Interviewer: What chemical problem does this site on the Mycoplasmoides Holliday junction resolvase RecU pose?

Designer: It mixes exposed hydrophobic side chains with acidic and other polar groups. Our 87-residue minibinder has to cover the greasy parts without leaving buried polar atoms short of partners. All structures and binding changes here are computed, not measured at the bench.

Interviewer: The target sequence is: MQFYQNRGMFTETLVNNTIDWYYMQNIAFFKKNHVPLKLNKIDKSNRRIYGQILKAGLDYYGLYQGQYIEFEVKETQQPDFMLTQLKKHQFYQMQRIEKFGGITFLILNFLCAEKIYFIPFAAIEKLKQEQIKKISLEWCQKNAREMQIHFPGIIKWLDFLNKK

The starting binder, our first working design, is: DIEESVRELEAEADREFEEAAREIRSERARSSRRRRRRRYRRHRVRAARSRFRELARQMSEQATPSNLDDYAERYRRFFARILRSLR

Computed backbone of the complex, before any changes:
């Protein structure tokens, strides 16, 4: 498995900073999901652990005023985000949480344009129903809400939970 | 003076981003994987640089003499987080 995915991701740094800020302001509780492992074997003689990476939920989870929230953070260097980069199990997790009354969304950073968008699950679901295979920068400019970076590196995703 | 303090912070950030960009340009890329990673890192430095210019502008608009030190400290803390993520 490739080790370099998401390490040092700029958008994740904004998210982590915002998580700390939400907690310190007594607004909400969020945490990053760690990759769960299923232990298959422990070889004590060689100090080795053999395991497999399990399919996990979304990158982040939390609570806001009793609402359960999970969200994913993605970046692209292209003006398009291919929906295949949101894995099937991530989409099904979002759908499942929404079915039970939770809230899910995607934070999408287009690095080429230096713009961050809030993409609610309903929009992702609609795109899939229409057999659209990507979220383009152009689509976001017309159909999504841009997230601003507040001083000092806060992106306030909770402000986007109600539609406008 | 708020504008002078903000200019000094922005200049410091620009110097660090320029150094990071220079380091990336000087790296030998022997494989397609290393070349792709180098391109990705260049894009991240450029994006970070642009964002810190915007944050400096926000500080100039929002800070007062009484809270400038707090703004500067929070700017520096976030800058340190970003710089670590680029390396």
């Amino acid at each position: 498995m490739q080790f370099y995915q998401n390490r040092g991701m700029f958008t994740e740094t904004l998210v982590n900073n915002t998580i700390d800020w939400y907690y310190m302001q007594n607004i909400a509780f969020f945490k990053k999901n760690h990759v769960p492992l299923k232990l298959n074997k422990i070889d004590k003689s060689n100090r080795r652990i053999y395991g497999q990476i399990l399919k996990a939920g979304l990158d982040y989870y939390g609570l806001y005023q009793g609402q359960y929230i999970e969200f994913e953070v993605k970046e692209t260097q292209q003006p398009d985000f291919m929906l295949t980069q949101l894995k099937k199990h991530q989409f099904y997790q979002m759908q499942r949480i929404e079915k039970f009354g939770g809230i899910t969304f995607l934070i999408l950073n287009f690095l080429c344009a230096e713009k961050i968008y809030f993409i609610p699950f309903a929009a992702i679901e609609k795109l899939k129903q229409e057999q659209i295979k990507k979220i383009s920068l152009e689509w976001c400019q017309k159909n999504a809400r841009e997230m601003q970076i507040h001083f000092p590196g806060i992106i306030k995703w909770l402000d986007f939970l109600n539609k406008k | 003076d708020i504008e002078e303090s903000v200019r000094e912070l922005e200049a410091e950030a620009d110097r660090e981003f320029e150094e990071a960009a220079r380091e990336i340009r000087s790296e030998r890329a022997r494989s397609s994987r290393r070349r792709r990673r180098r391109r990705y890192r260049r894009h991240r430095v450029r994006a970070a640089r642009s964002r810190f210019r915007e944050l400096a502008r926000q500080m100039s608009e929002q800070a007062t003499p009484s809270n400038l030190d707090d703004y500067a400290e929070r700017y520096r803390r976030f800058f340190a987080r970003i710089l670590r993520s680029l390396r």

The first step is R46D/L55F/M59E/Y71W. Binder Arg46 grazes target Glu114, while binder Leu55, Met59 and Tyr71 surround Phe151 on a target loop. Would binding suffer?

Designer: Yes, it is predicted to. No reliable pose emerges, so the new contacts are unknown. A charge and bulkier rings may suit Phe151 poorly, but no swap can be singled out.

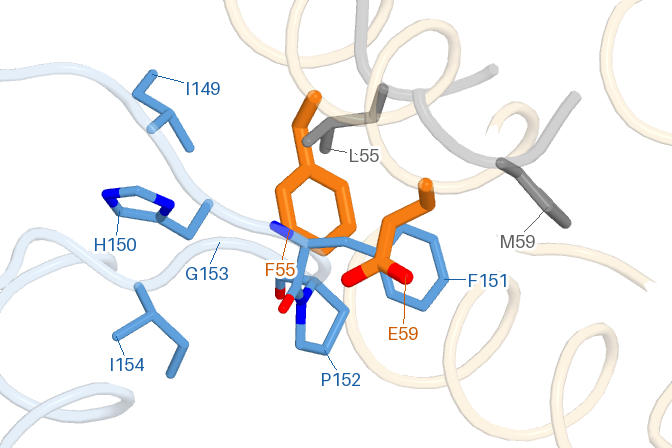
L55F/M59E laid onto the earlier pose near target Phe151 and Pro152, with old side chains gray, new ones orange and target residues blue. The close-ups each come from a single predicted structure, whose polar contacts are dashed; some don't hold up in repeat predictions, and the text doesn't count them.

Interviewer: On binder helix 3, Arg74 lies against target Phe151 and Pro152, and its neighbour Tyr75 also meets Phe151. Does R74Y/Y75A improve complementarity?

Designer: No, modelled binding worsens, and the binder's placement is uncertain. Losing the ring at 75 may leave target Phe151 less covered.

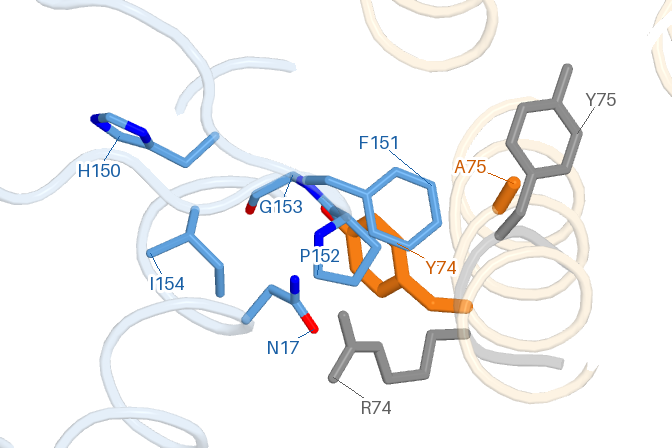
R74Y/Y75A laid onto the earlier pose near target Phe151 and Pro152.

Interviewer: Binder Tyr40, on helix 2, hydrogen-bonds to target Glu75 and touches Gln77. Binder Arg81, on helix 3, forms a salt bridge with target Asp20. Suppose Y40R/R81K were present. Would this be a poorer binder?

Designer: Yes, a poorer one by prediction, with no dependable pose. Either end of the interface could have lost a useful polar contact.

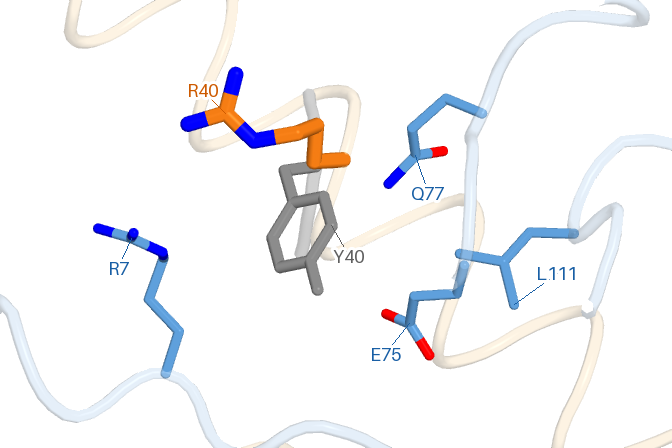
Y40R beside target Glu75, Gln77 and Leu111.

Interviewer: Binder Met59, on helix 2, rests on target Phe151. Does binding get worse or better with M59L alone?

Designer: Worse is the prediction, and the pose is unresolved. Both residues are hydrophobic, so I suspect shape: branched leucine may fit badly where flexible methionine can adapt.

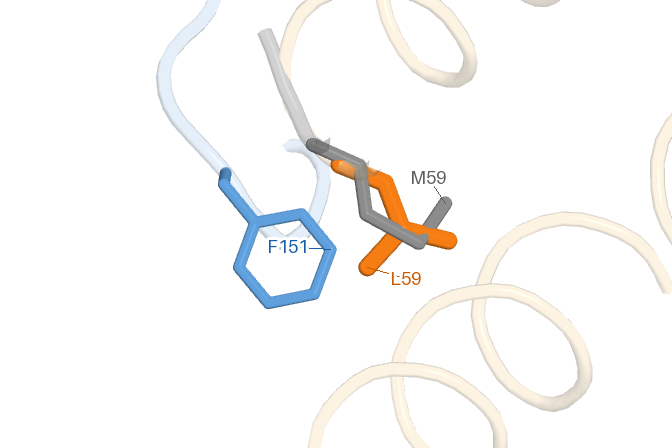
M59L beside target Phe151.

Interviewer: R37S/R51Q/R74Y/Y75H changes the helix 3 pair at target Phe151 again. On binder helix 2, Arg37 has no lasting contact, and Arg51 lies across target Phe10 and Ile149. Would dropping this variant mean missing a better binder?

Designer: No, its computed binding declines. Without a trustworthy pose, I can only suggest that the swaps at 51 and 75 give up nonpolar surface.

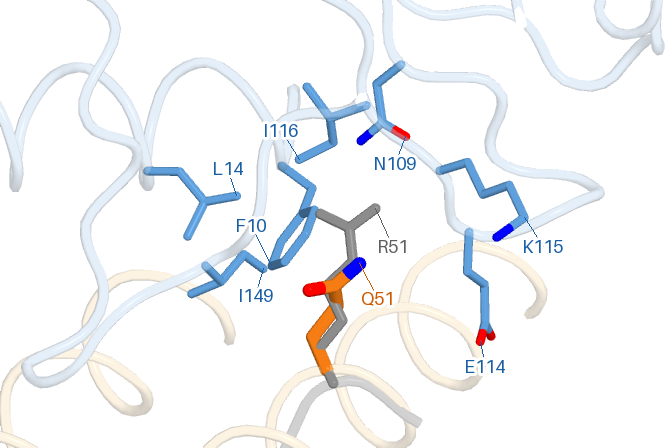
R51Q near target Phe10, Glu114 and Ile149.

Interviewer: Binder Arg44, on helix 2, hydrogen-bonds to the target's Gly8 backbone and touches its Met9 and Phe10. Binder Ala47 brushes target Glu114, and binder Ser85 just reaches target Gly8 and Thr13. Categorise R44E/A47L/Y75S/S85G: affinity-enhancing, reducing or neutral?

Designer: Affinity-reducing, as modelled, with no settled placement. Glutamate at 44 might repel target Glu75, and glycine could loosen helix 3, but binder Tyr75 is lost too.

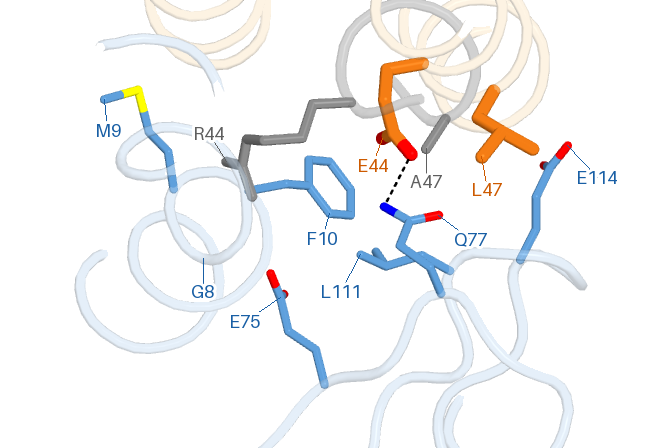
R44E/A47L near target Phe10, Glu75 and Glu114.

Interviewer: Binder Gln58, on helix 2, hydrogen-bonds to the backbone of target Ile149 and Phe151. If Q58L were made, would binding suffer?

Designer: Yes, it is expected to, and no clear pose remains. Leucine's side chain cannot make those bonds, which probably hold the helix in register with the target loop.

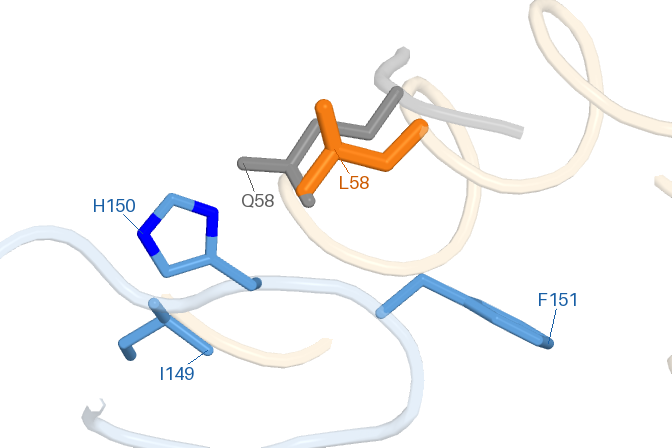
Q58L beside target Ile149, His150 and Phe151.

Interviewer: Back to binder Arg81 and its salt bridge with target Asp20. Does R81K alone improve complementarity?

Designer: No, predicted binding is about unchanged. Lysine hydrogen-bonds to target Asn17 instead, perhaps a fair exchange. That points to Y40R as the likelier cause of the Y40R/R81K loss. The working design is still the starting sequence.

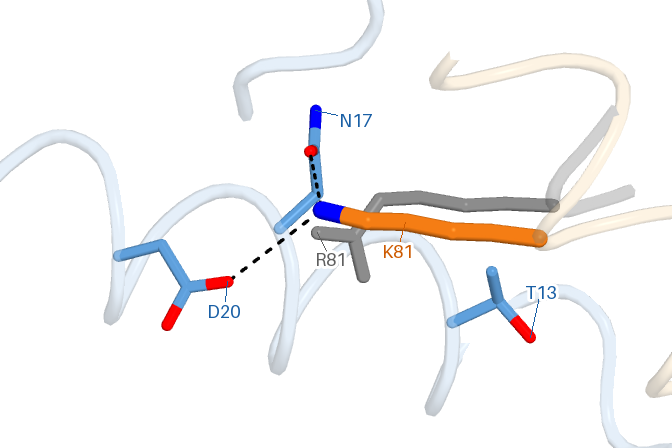
R81K near target Thr13, Asn17 and Asp20.

Interviewer: On binder helix 2, Ala47 only skims target Glu114, and binder Gln62 has no regular partner. Is binding worse or better with A47Q/Q62M?

Designer: Far better in the prediction, so this becomes the working design. Binder Gln47 lies against target Phe10 and Glu114 and hydrogen-bonds to Asn109, while binder Met62 reaches target Phe151. Binder Tyr40 and Arg44 also pick up target Leu111, though binder Phe78 loses target Pro152. Glutamine seems to fill a partly polar gap, and methionine to extend the cover over an aromatic ring. Their shares of the gain can't be separated.

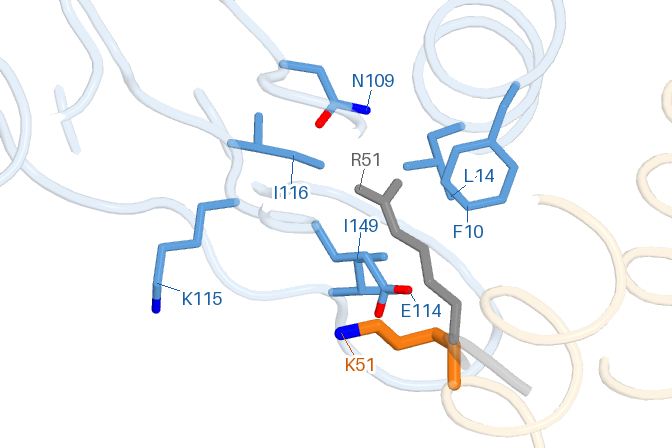
R51K near target Phe10, Glu114 and Ile149.

Interviewer: Before building on that, take the step that precedes it, R37H/R51K/M59A/Y71L, made from the starting sequence. There binder Arg37 has no firm contact, binder Arg51 touches target Phe10 and Ile149, and binder Met59 and Tyr71 meet target Phe151. Would that make a poorer binder?

Designer: Yes, predicted to be poorer than the start, with no reliable pose, so it is not carried forward. Shrinking two neighbours of target Phe151 at once may expose it. The working design carries only A47Q/Q62M.

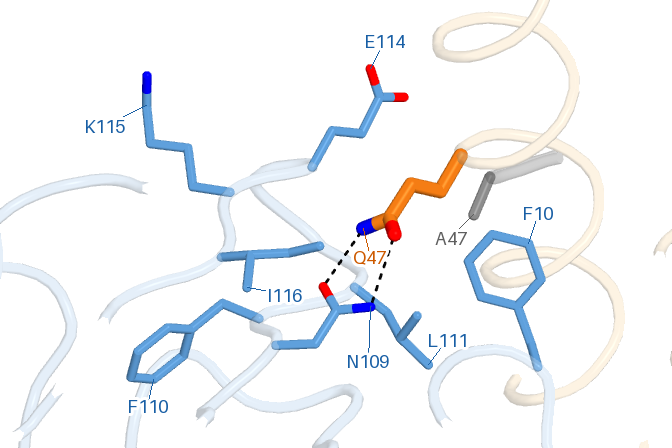
A47Q near target Phe10, Asn109 and Glu114.

Interviewer: Binder Arg44 now touches target Phe10 and Leu111 and forms a salt bridge with Glu75. Would dropping R44Q mean missing a better binder?

Designer: Yes, it is predicted to bind better, and it joins the working design. Glutamine hydrogen-bonds to target Glu75 and the Gly8 backbone and still meets Leu111. Binder Arg81 and Ser85 gain contacts with target Thr13. A shorter, neutral donor may let the helices seat better.

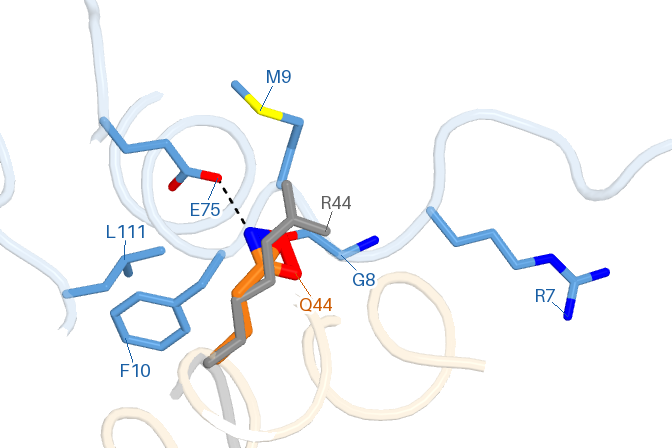
R44Q near target Gly8, Glu75 and Leu111.

Interviewer: Binder Glu19, on helix 1, has no stable target contact. Binder Arg51 touches target Phe10 and Ile149 and bonds to the Glu114 backbone. Binder Met59 and Arg74 meet target Phe151, the latter also Pro152. How would you categorise E19R/R51L/M59A/R74Q?

Designer: Affinity-enhancing by computation, and all four are carried forward. Binder Leu51, Ala59 and Gln74 keep their predecessors' packing partners, while Arg19 stays unengaged. Binder Arg46 settles against target Glu114, but the hydrogen bonds from binder positions 51 and 85 go. Leucine plausibly suits its greasy neighbours, though no swap is isolated. Alanine at 59 may be tolerable because binder Met62 now shares the job.

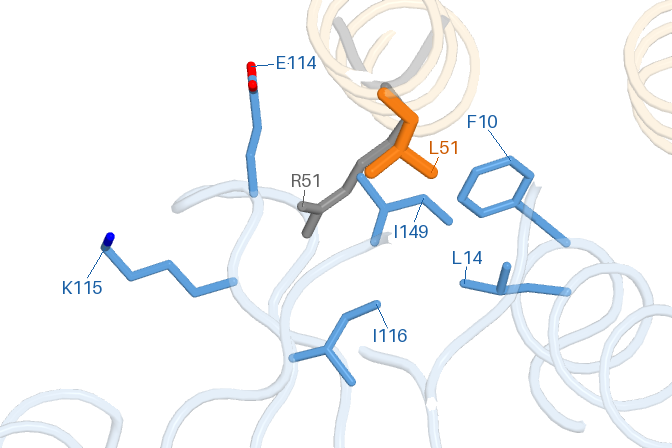
R51L near target Phe10, Leu14 and Ile149.

Interviewer: Binder Tyr71, on helix 3, touches target Phe151. Binder Arg81 now spans target Thr13, Asn16, Asn17 and Asp20. If Y71L/R81K were made, would binding suffer?

Designer: No, it is predicted to hold steady, and the working design stays. Leucine still meets target Phe151, and lysine keeps only a hydrogen bond to target Asn17. The salt bridge again looks dispensable.

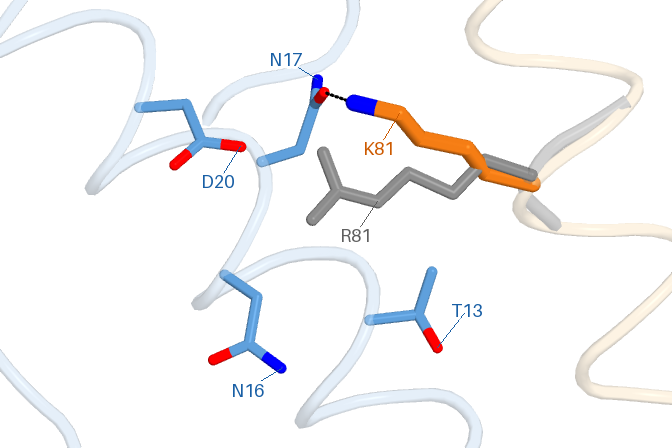
R81K near target Asn16, Asn17 and Asp20.

Interviewer: Binder Ser66 sits in a loop with no persistent target contact, and binder Tyr71 is still on target Phe151. Does S66G/Y71L improve complementarity?

Designer: No, modelled binding is about the same, so neither is kept. Glycine stays unengaged, leucine touches target Phe151, and binder Gln44 regains an apparently intermittent bond to target Gly8. Position 71 seems not to need an aromatic ring here.

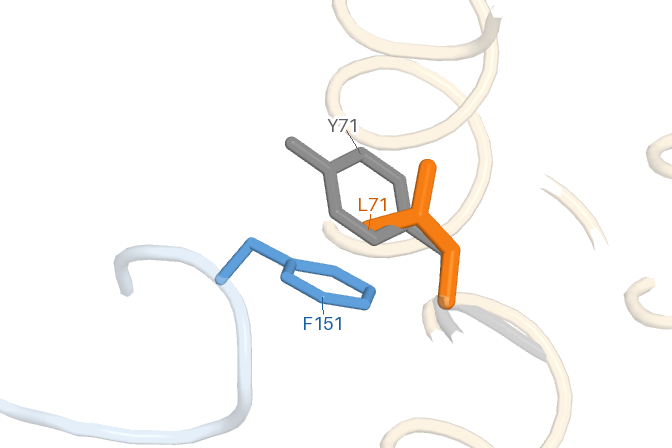
Y71L beside target Phe151.

Interviewer: Binder Arg46 pairs with target Glu114 and bonds to the Cys112 backbone. Binder Ala48 and Leu51 touch target Phe10, the leucine also Ile149, and binder Phe78 covers target Leu14, Asn17 and Gly153. Suppose R46E/A48L/L51N/F78M were present. Would this be a poorer binder?

Designer: Yes, far poorer by prediction, with no credible pose, so it is set aside. Repulsion from target Glu114, crowding at 48, polarity at 51 and the lost ring at 78 could each contribute.

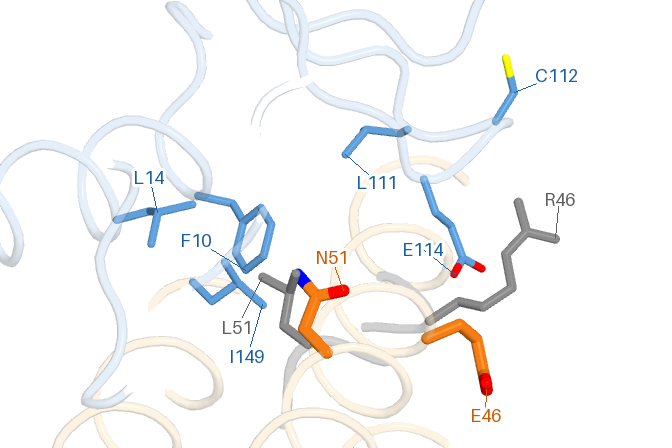
R46E/L51N laid onto the earlier pose near target Phe10, Glu114 and Ile149.

Interviewer: Which design is best overall?

Designer: The one carrying E19R/R44Q/A47Q/R51L/M59A/Q62M/R74Q. It has a confidently modelled interface and is predicted to bind far better than the start.

Its sequence is: DIEESVRELEAEADREFERAAREIRSERARSSRRRRRRRYRRHQVRQARSLFRELARQASEMATPSNLDDYAEQYRRFFARILRSLR

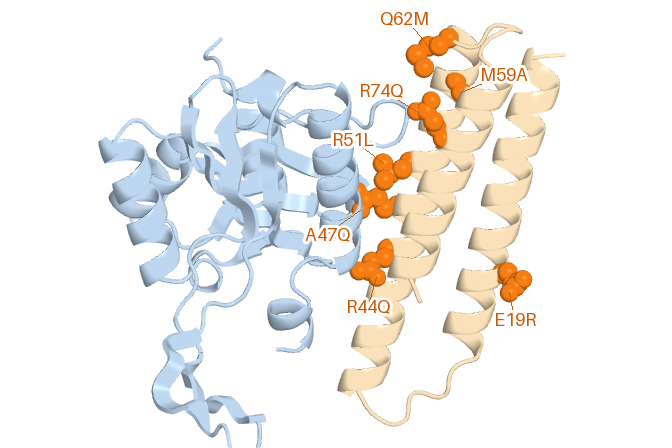
The final complex, with the target pale blue, the binder pale orange and side chains that differ from the start as orange spheres.

Interviewer: So what does this target want from a binder?

Designer: The predictions favor hydrophobic cover with well-placed polar partners around it. Binder Leu51 and Ile82 cover target Phe10, binder Phe78 covers target Leu14, and binder Leu55, Met62 and Tyr75 surround target Phe151. Glutamine suits binder positions 44, 47 and 58, bonding respectively to target Glu75, Asn109 and the loop backbone. Binder Tyr40 and Arg46, which face target acids, look worth keeping. Position 71 accepts tyrosine or leucine, and 81 arginine or lysine.

The predictions argue against leucine at 58 or 59. Less certainly, since these swaps come in groups, they also disfavor acids at 44, 46 or 59, short polar side chains at 51, and giving up the tyrosine at 40 or 75.